The binder in this series covers a mixed surface on a bacterial B box-type domain-containing protein. Hydrophobic side chains from the target's strands lie alongside a loop rich in acidic residues and a stretch near the C-terminus.

The target sequence is: MVIKILESSPLEIIDNFIRDIWVECCGHLSHFLYKKSEVPMNIKLSSFAVGDVLEYEYDFGTTTHIKLKIIDKIESVKDKMIIVLFRNIEPEYKCVECGKIANMICRNCLEFLCEECMDKHECVEEIGEDIVVPLVNSPRTGECAYTGCDEKLVKKYFPKEII

The starting binder, a nanobody, is: QVQLQESGGGLVQAGGSLRLSCAASGNIPSRYIMGWYRQAPGKERELVAGIVSSGNTFYADSVKGRFTISRDNAKNTVYLQMNSLKPEDTAVYYCAVVDLLRSAYDDDYIYWGQGTQVTVSS

Here is the predicted structure of the unmutated complex.
Amino acid sequence: MVIKILESSPLEIIDNFIRDIWVECCGHLSHFLYKKSEVPMNIKLSSFAVGDVLEYEYDFGTTTHIKLKIIDKIESVKDKMIIVLFRNIEPEYKCVECGKIANMICRNCLEFLCEECMDKHECVEEIGEDIVVPLVNSPRTGECAYTGCDEKLVKKYFPKEII
Amino acid sequence: QVQLQESGGGLVQAGGSLRLSCAASGNIPSRYIMGWYRQAPGKERELVAGIVSSGNTFYADSVKGRFTISRDNAKNTVYLQMNSLKPEDTAVYYCAVVDLLRSAYDDDYIYWGQGTQVTVSS
């Protein structure tokens, strides 16, 4: 994913964005790391240089890890705080049972499944069918209570030309 | 206005290489992202690689280490060197230019080429 963001923005603006689009399930704690050290969320993006990498972690129990790289600084028109320029598509996962395209994930073991093979899955037999849920386009798919983003909420980040 | 013309597509065997070119003409923005996207039949268009006007590059995970994006500023041309091609790389490849100086809500903030077919046989 590639975004345009005002450099006057605090990291909190990015935390809210990541929650809105990818990770928010239960209001877990999150933090940013720079060179392995935690940084306060009130730090502005202008404090970082092109080429810098930040790490973001959401939920300290079942942690979702995201990396952020500063790829450019530009003088541009002021649109909004964050605009999505490029959105990645969901990777094509294979069902572990049959090798067909998966559309489901087990929340217990994080294995990918097609709907035809769900009943064969060991966790379904041990825990129940509710342990297997639809895949979503997120690094948090299958984790905790995460079921996807609110499409109406995230519309504000996307220009009409994004794919 | 920006016009984009892709070339260099074709048929290649798995493990082979191709080099795509995207020639840009017209009123090219001074701050941009030029990128390559691809679309296979029945799939959504996906990002492959991009290059910022400052020279920084980025890649989709599926192509990292195999594909290299580059540019020739004198010719206003961006290249995609595709190595170790797989049947899964079969798609129409599109060049695009994002004008980083425009509002993302303007109709003219992104321009697309017509596409070039890449077919990788097994």
């Amino acid at each position: 994913m590639v975004i345009k963001i005002l450099e006057s923005s605090p990291l909190e603006i990015i935390d809210n964005f990541i929650r809105d689009i990818w990770v928010e399930c239960c209001g877990h704690l999150s933090h940013f790391l720079y060179k392995k050290s935690e940084v306060p969320m009130n730090i502005k993006l202008s404090s970082f240089a092109v080429g810098d990498v930040l790490e973001y972690e959401y939920d300290f129990g079942t942690t979702t890890h995201i990396k952020l790289k500063i790829i450019d600084k530009i003088e541009s028109v002021k649109d909004k705080m964050i605009i999505v320029l490029f959105r990645n598509i969901e990777p094509e996962y294979k069902c572990v049972e049959c090798g067909k395209i998966a559309n489901m994930i087990c929340r217990n073991c994080l294995e990918f499944l097609c709907e035809e093979c769900m009943d064969k899955h060991e966790c379904v037999e041990e825990i129940g069918e509710d342990i297997v849920v639809p895949l979503v386009n997120s690094p948090r798919t299958g984790e905790c209570a995460y079921t996807g983003c609110d499409e109406k909420l995230v519309k504000k980040y996307f220009p009409k030309e994004i794919i | 206005q920006v016009q984009l013309q892709e070339s260099g597509g074709g048929l290649v065997q798995a493990g082979g290489s191709l080099r795509l070119s995207c020639a840009a003409s017209g009123n090219i923005p001074s701050r941009y992202i030029m990128g390559w996207y691809r679309q296979a039949p029945g799939k959504e268009r996906e990002l492959v690689a991009g290059i910022v006007s400052s020279g920084n590059t980025f890649y989709a995970d599926s192509v990292k280490g195999r594909f290299t994006i580059s540019r020739d500023n004198a010719k206003n041309t961006v290249y995609l060197q595709m190595n170790s091609l797989k049947p899964e790389d079969t798609a129409v490849y599109y060049c695009a230019v994002v004008d980083l100086l425009r509002s993302a809500y303007d109709d003219d903030y992104i321009y697309w080429g017509q596409g070039t077919q890449v077919t990788v046989s097994s």

Residues are numbered sequentially along each chain, not by an antibody scheme. Every structure and every effect on binding described here comes from computation, not from experiment.

At the start, the binder's Ile33, Tyr37, Leu47, Phe58 and Val98 surround the target's Phe86. CDR1 and CDR2 meet the target loop around Asp72, while CDR3 reaches from target Ile74 to Ile83 and Pro159. Each candidate is built on, and compared with, the best design so far, called the parent sequence.

We begin in CDR1, where R31N is expected to strengthen the complex. The binder's Arg31 forms a salt bridge with target Asp72, bonds to the Lys73 backbone and rests against Ile74. Asn31 instead hydrogen-bonds to the target's Glu75 backbone, and the binder's Ser54 and Asn56 take up hydrogen bonds to Asp72. Removing the long arginine may free that carboxylate for CDR2. R31N enters the parent sequence.

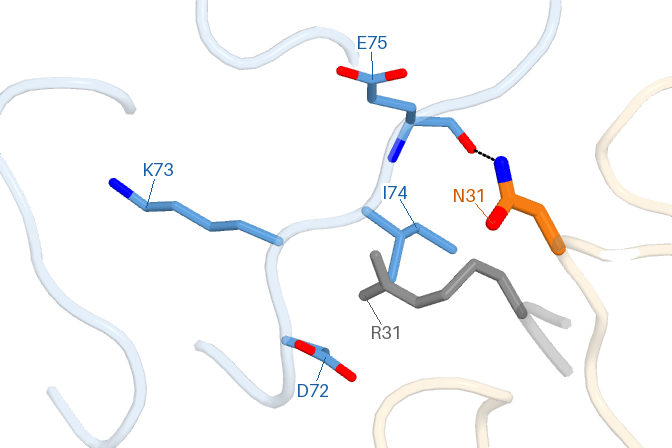
R31N beside target Asp72, Lys73, Ile74 and Glu75, with the old side chain gray, the new one orange and the target's residues blue. Here and below, any dashes link polar atoms that lie close in one sampled model; only those that persist from model to model count as bonds in the text.

When you put N31E and R102A into the binder, predicted affinity holds about level. Glu31 touches target Ile74 but brings a like charge near Asp72, and the CDR2 hydrogen bonds to that aspartate disappear. In CDR3, Ala102 replaces a loosely engaged arginine, and its backbone bonds to target Lys4. Gains and losses may cancel, and the parent sequence stays.

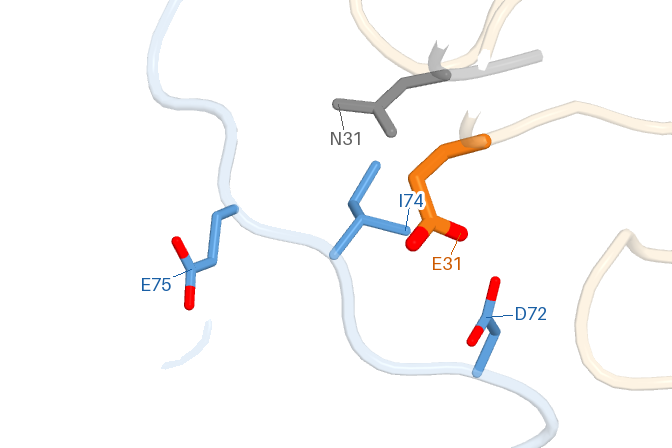
N31E with target Asp72, Ile74 and Glu75.

Should N56K, L100I and L101I be adopted, the target is predicted to be held far more weakly. In the parent sequence, Asn56 bonds to target Asp72, Leu100 lies against Ile74 with its backbone bonded to Ser76 and Val77, and Leu101 only grazes Val77. The candidate cannot be placed reliably on the target, so no new contacts explain the loss. It is set aside.

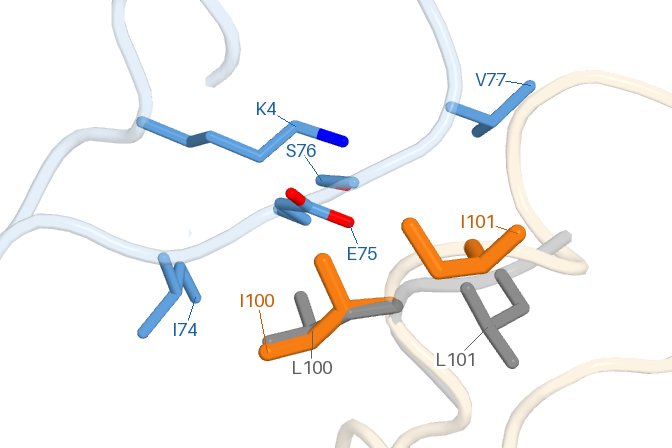
L100I and L101I, laid onto the parent sequence's pose, near target Lys4, Ile74, Ser76 and Val77.

Note that F58Y, R102K and A104Q together are expected to weaken the complex. Tyr58 keeps the phenylalanine's contacts and adds target Phe86, while Lys102 is as peripheral as the arginine. Gln104 still meets target Ile83 and Pro159 but loses alanine's backbone bond to Asp79, and the binder's Ser103 also releases Asp79. A loosened CDR3 plausibly outweighs a new salt bridge from binder Asp107 to target Lys160. None of these edits is kept.

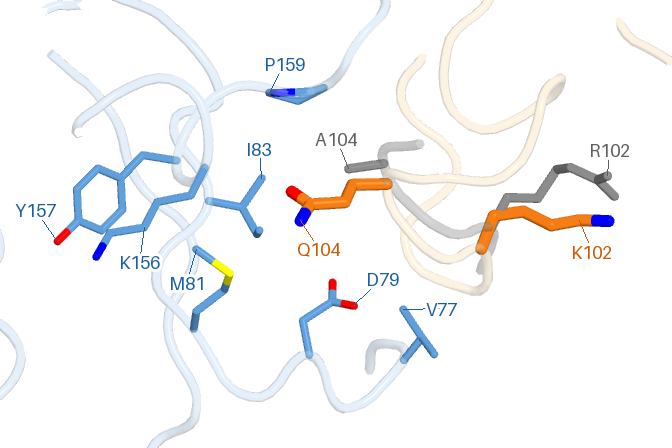
A104Q and R102K near target Val77, Asp79, Ile83 and Pro159.

With N56E alone in the binder, predicted affinity falls. Glu56 gains a salt bridge to target Lys69 and touches Ile71, but the hydrogen bonds from binder positions 54 and 56 to Asp72 are lost, as is the one from Asn31 to Glu75. Glutamate cannot donate a hydrogen bond as asparagine does, and its charge probably suits this acidic neighborhood poorly. Asn56 stays.

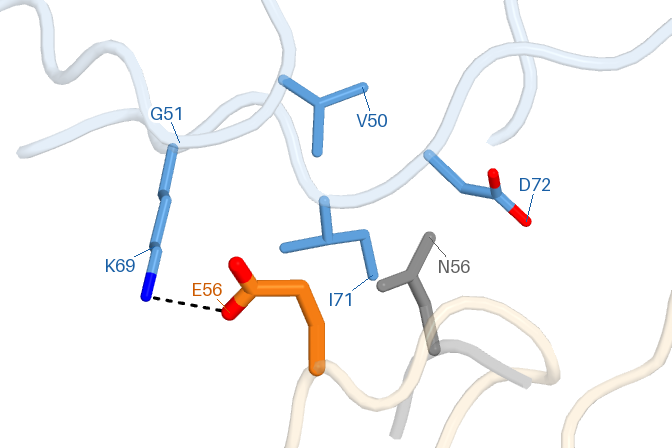
N56E with target Lys69, Ile71 and Asp72.

Should N31I be adopted, the target is expected to be held about as tightly. Ile31 trades the hydrogen bond to the target's Glu75 backbone for close contact with Ile74 and Glu75. That bond therefore seems dispensable, and the earlier gain may owe more to losing arginine than to gaining asparagine. The parent sequence keeps Asn31.

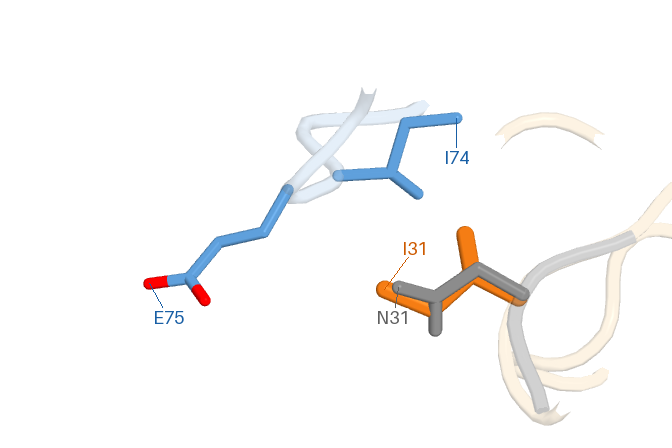
N31I with target Ile74 and Glu75.

The CDR2 pair N56H and T57I is expected to leave the complex essentially unchanged. His56 gives up target Asp72 but leans on Ile71 and bonds to its backbone. Thr57 only brushes Ile71, and Ile57 finds no lasting partner. Histidine can still donate a hydrogen bond, which may be why it is tolerated. Neither edit is carried forward.

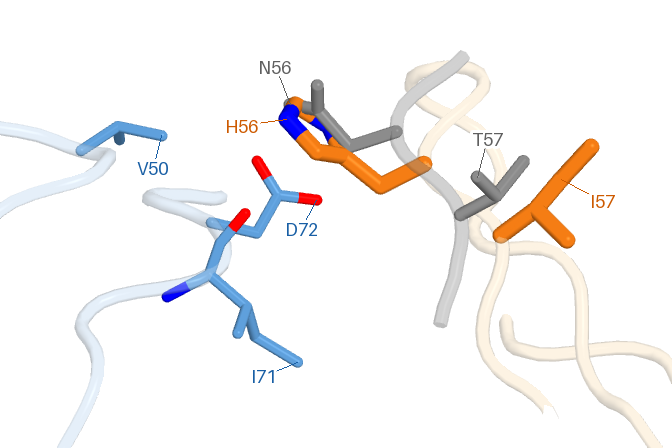
N56H and T57I with target Val50, Ile71 and Asp72.

When you put L100Y, R102K and Y109L into CDR3, predicted affinity drops. Tyr100 keeps target Ile74 and reaches Asp72 with a hydrogen bond, but the backbone pairing with Val77 goes, along with the bonds from Ser54 and Asn56 to Asp72. Lys102 remains marginal, and Leu109 meets target Pro159 where tyrosine skimmed Leu85. The bulkier Tyr100 may compete with CDR2, though its effect is not isolated. The parent sequence stands.

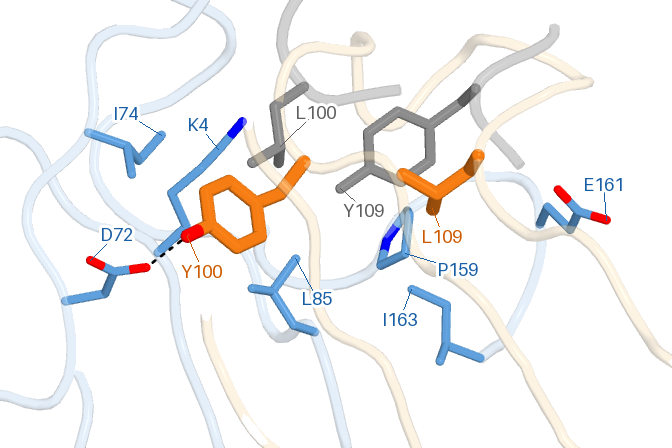
L100Y and Y109L near target Asp72, Ile74, Leu85 and Pro159.

If L101I, Y105T and Y109R are adopted, the modelled grip on the target stays much the same. Thr105 abandons the tyrosine's contacts with target Ile83, Pro159 and the Lys156 backbone, and CDR2 loses its hydrogen bonds to Asp72. In possible compensation, Ile101 makes backbone bonds to target Ser76 and Val77, and Arg109 bonds to the Glu161 backbone. These edits are not retained.

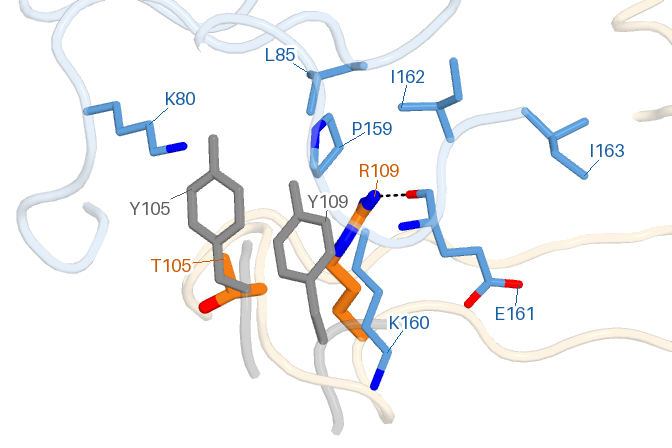
Y105T and Y109R near target Lys80, Leu85, Pro159 and Glu161.

Note that V52Y, N56P and S103D are expected to weaken the complex greatly. No trustworthy binding arrangement emerges, so we can reason only from the old contacts. Tyrosine may crowd the place where Val52 meets target Asp72 and Ile74, proline cannot donate Asn56's hydrogen bond, and Asp103 puts a negative charge where serine bonds to target Asp79. Any of these could be responsible, and the candidate is dropped.

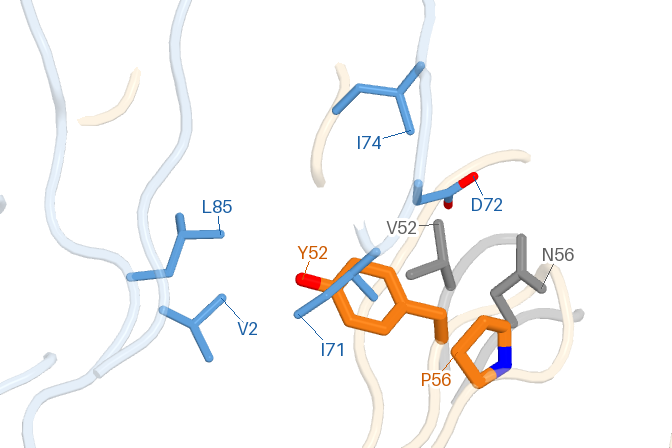
V52Y and N56P near target Ile71, Asp72 and Ile74.

When you put V52T and V98I into the binder, predicted affinity rises. Threonine has nearly valine's shape, so Thr52 keeps the contacts with target Asp72 and Ile74 while its hydroxyl bonds to Asp72, which Ser54 releases. In CDR3, the slightly longer Ile98 reaches target Phe86, with which Val98 has no steady contact in the parent sequence. Either edit may contribute, and both join the parent sequence.

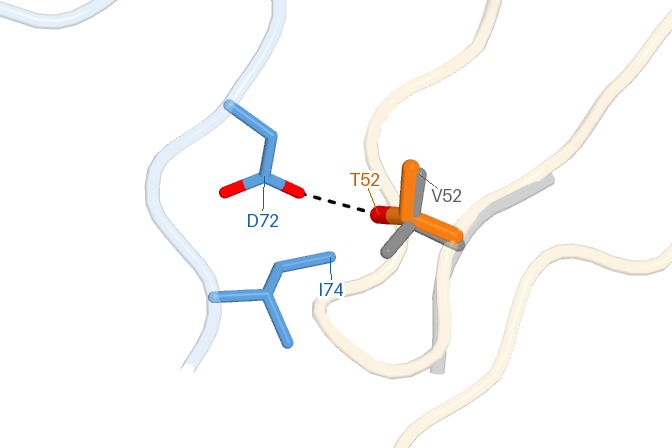
V52T with target Asp72 and Ile74.

Should N56Y, L100M and S103G be adopted, the target is predicted to be held more weakly. Met100 preserves leucine's contacts and adds target Lys4. However, Tyr56 lies against target Val50 and Asp72 without asparagine's hydrogen bond, and Gly103 has no hydroxyl to offer Asp79. These polar losses may explain the decline, even though Ser54 regains Asp72. The parent sequence is unchanged.

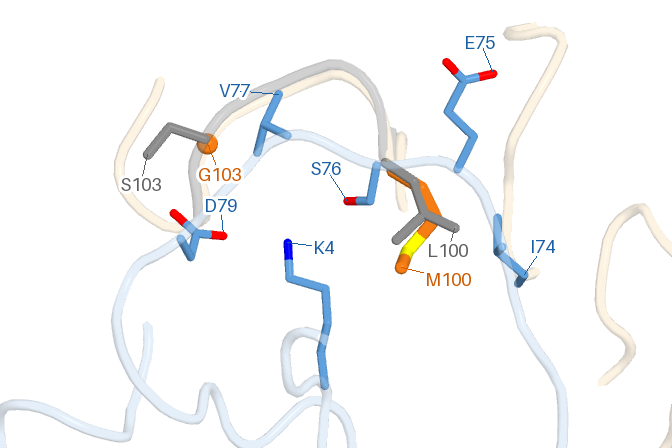
L100M and S103G near target Lys4, Ile74, Ser76 and Asp79.

The combination N31R, F58L and A104P is expected to weaken the complex. Arg31 now makes a salt bridge with target Glu75 in place of asparagine's backbone contact, and the smaller Leu58 no longer reaches Phe86. Pro104 touches target Asp79, Ile83 and Pro159 but has no backbone NH to bond to Asp79, and Ser103 loses that partner too. Each edit could carry a cost, and none is kept.

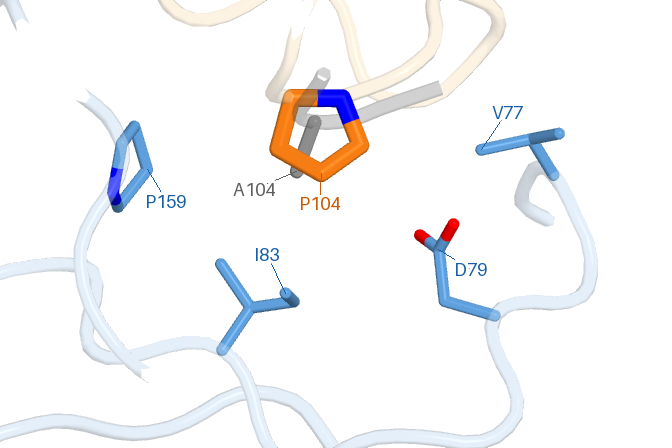
A104P with target Val77, Asp79, Ile83 and Pro159.

With S54T, A104L and I110L in the binder, predicted affinity increases. Thr54 hydrogen-bonds to target Asp72, which serine only approaches in the parent sequence. Leu104 keeps the backbone bond to Asp79, spans Ile83 and Pro159, and pairs its backbone with that of target Lys160. Leu110 eases away from target Glu161, and the binder's Asp107 no longer sits close to that like charge. The credit cannot be divided, and all three enter the parent sequence.

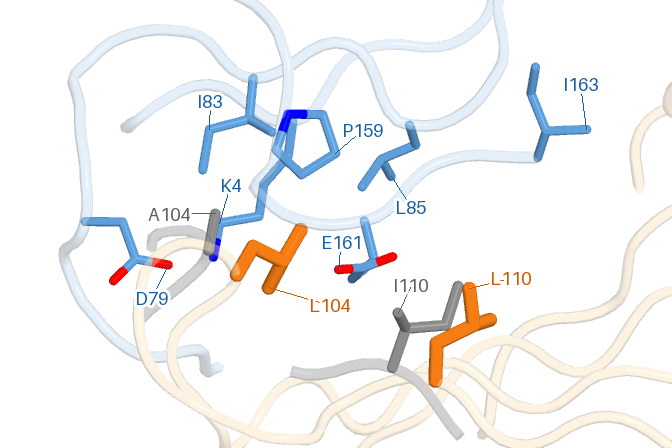
A104L and I110L near target Asp79, Ile83, Pro159 and Glu161.

Should Y105E be adopted, the target is expected to be held about equally tightly. Tyr105 lies across target Asp79, Lys80, Ile83, Phe158 and Pro159. Glu105 gives up the hydrophobic partners and forms a salt bridge and hydrogen bond with Lys80, although it sits near the like charge of Asp79. The exchange appears even, and tyrosine stays.

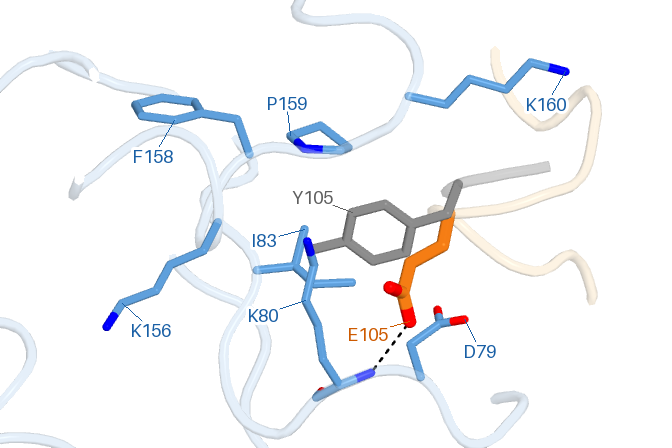
Y105E near target Asp79, Lys80, Ile83, Phe158 and Pro159.

Note that Y105V is expected to leave the complex about as strong. Of the tyrosine's partners, Val105 retains only target Asp79 and Lys80, while the binder's Tyr109 picks up Pro159. Since both valine and glutamate are tolerated, the aromatic ring probably contributes less than its broad footprint suggests. The parent sequence again keeps Tyr105.

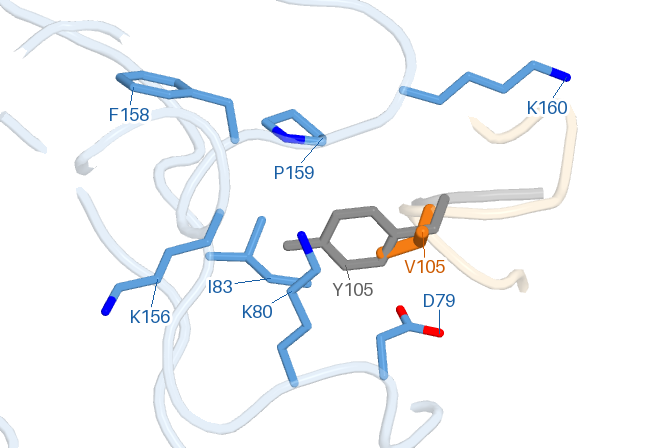
Y105V near target Asp79, Lys80, Ile83, Phe158 and Pro159.

The best design overall carries R31N, V52T, S54T, V98I, A104L and I110L. It is predicted to bind far better than the starting nanobody, with a confidently modelled interface.

Its sequence is: QVQLQESGGGLVQAGGSLRLSCAASGNIPSNYIMGWYRQAPGKERELVAGITSTGNTFYADSVKGRFTISRDNAKNTVYLQMNSLKPEDTAVYYCAVIDLLRSLYDDDYLYWGQGTQVTVSS

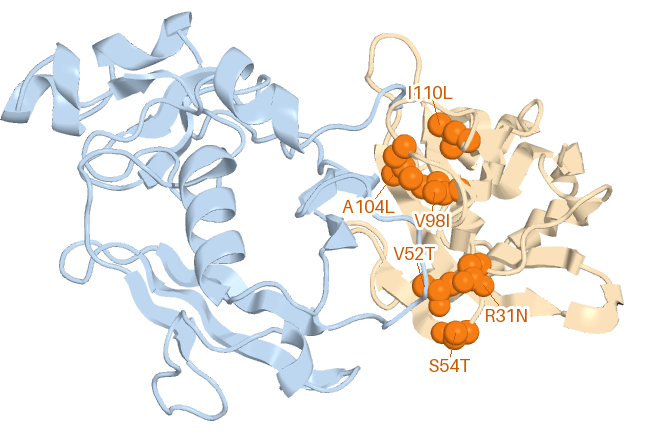
The whole final complex, with the target pale blue, the binder pale orange and side chains that differ from the start as orange spheres.

For this target, the predictions favor compact, neutral hydrogen-bond donors around Asp72, supplied by binder Thr52, Thr54 and Asn56. They favor a hydrophobic cradle for target Phe86, made of binder Ile33, Tyr37, Leu47, Phe58 and Ile98. Along CDR3, they favor Leu100 against target Ile74 with its backbone paired to Val77, Ser103 bonded to Asp79, and a hydrophobic residue at 104 that covers Ile83 and Pro159 while keeping its backbone bond to Asp79. Binder position 105 is tolerant, and 31 accepts asparagine or isoleucine.

The predictions disfavor arginine at binder position 31 and glutamate at 56, even though each makes a salt bridge. On the less direct evidence of combined edits, they also argue against tyrosine at 52 or 100, proline at 56 or 104, and changes that break the hold of CDR3 on target Asp79.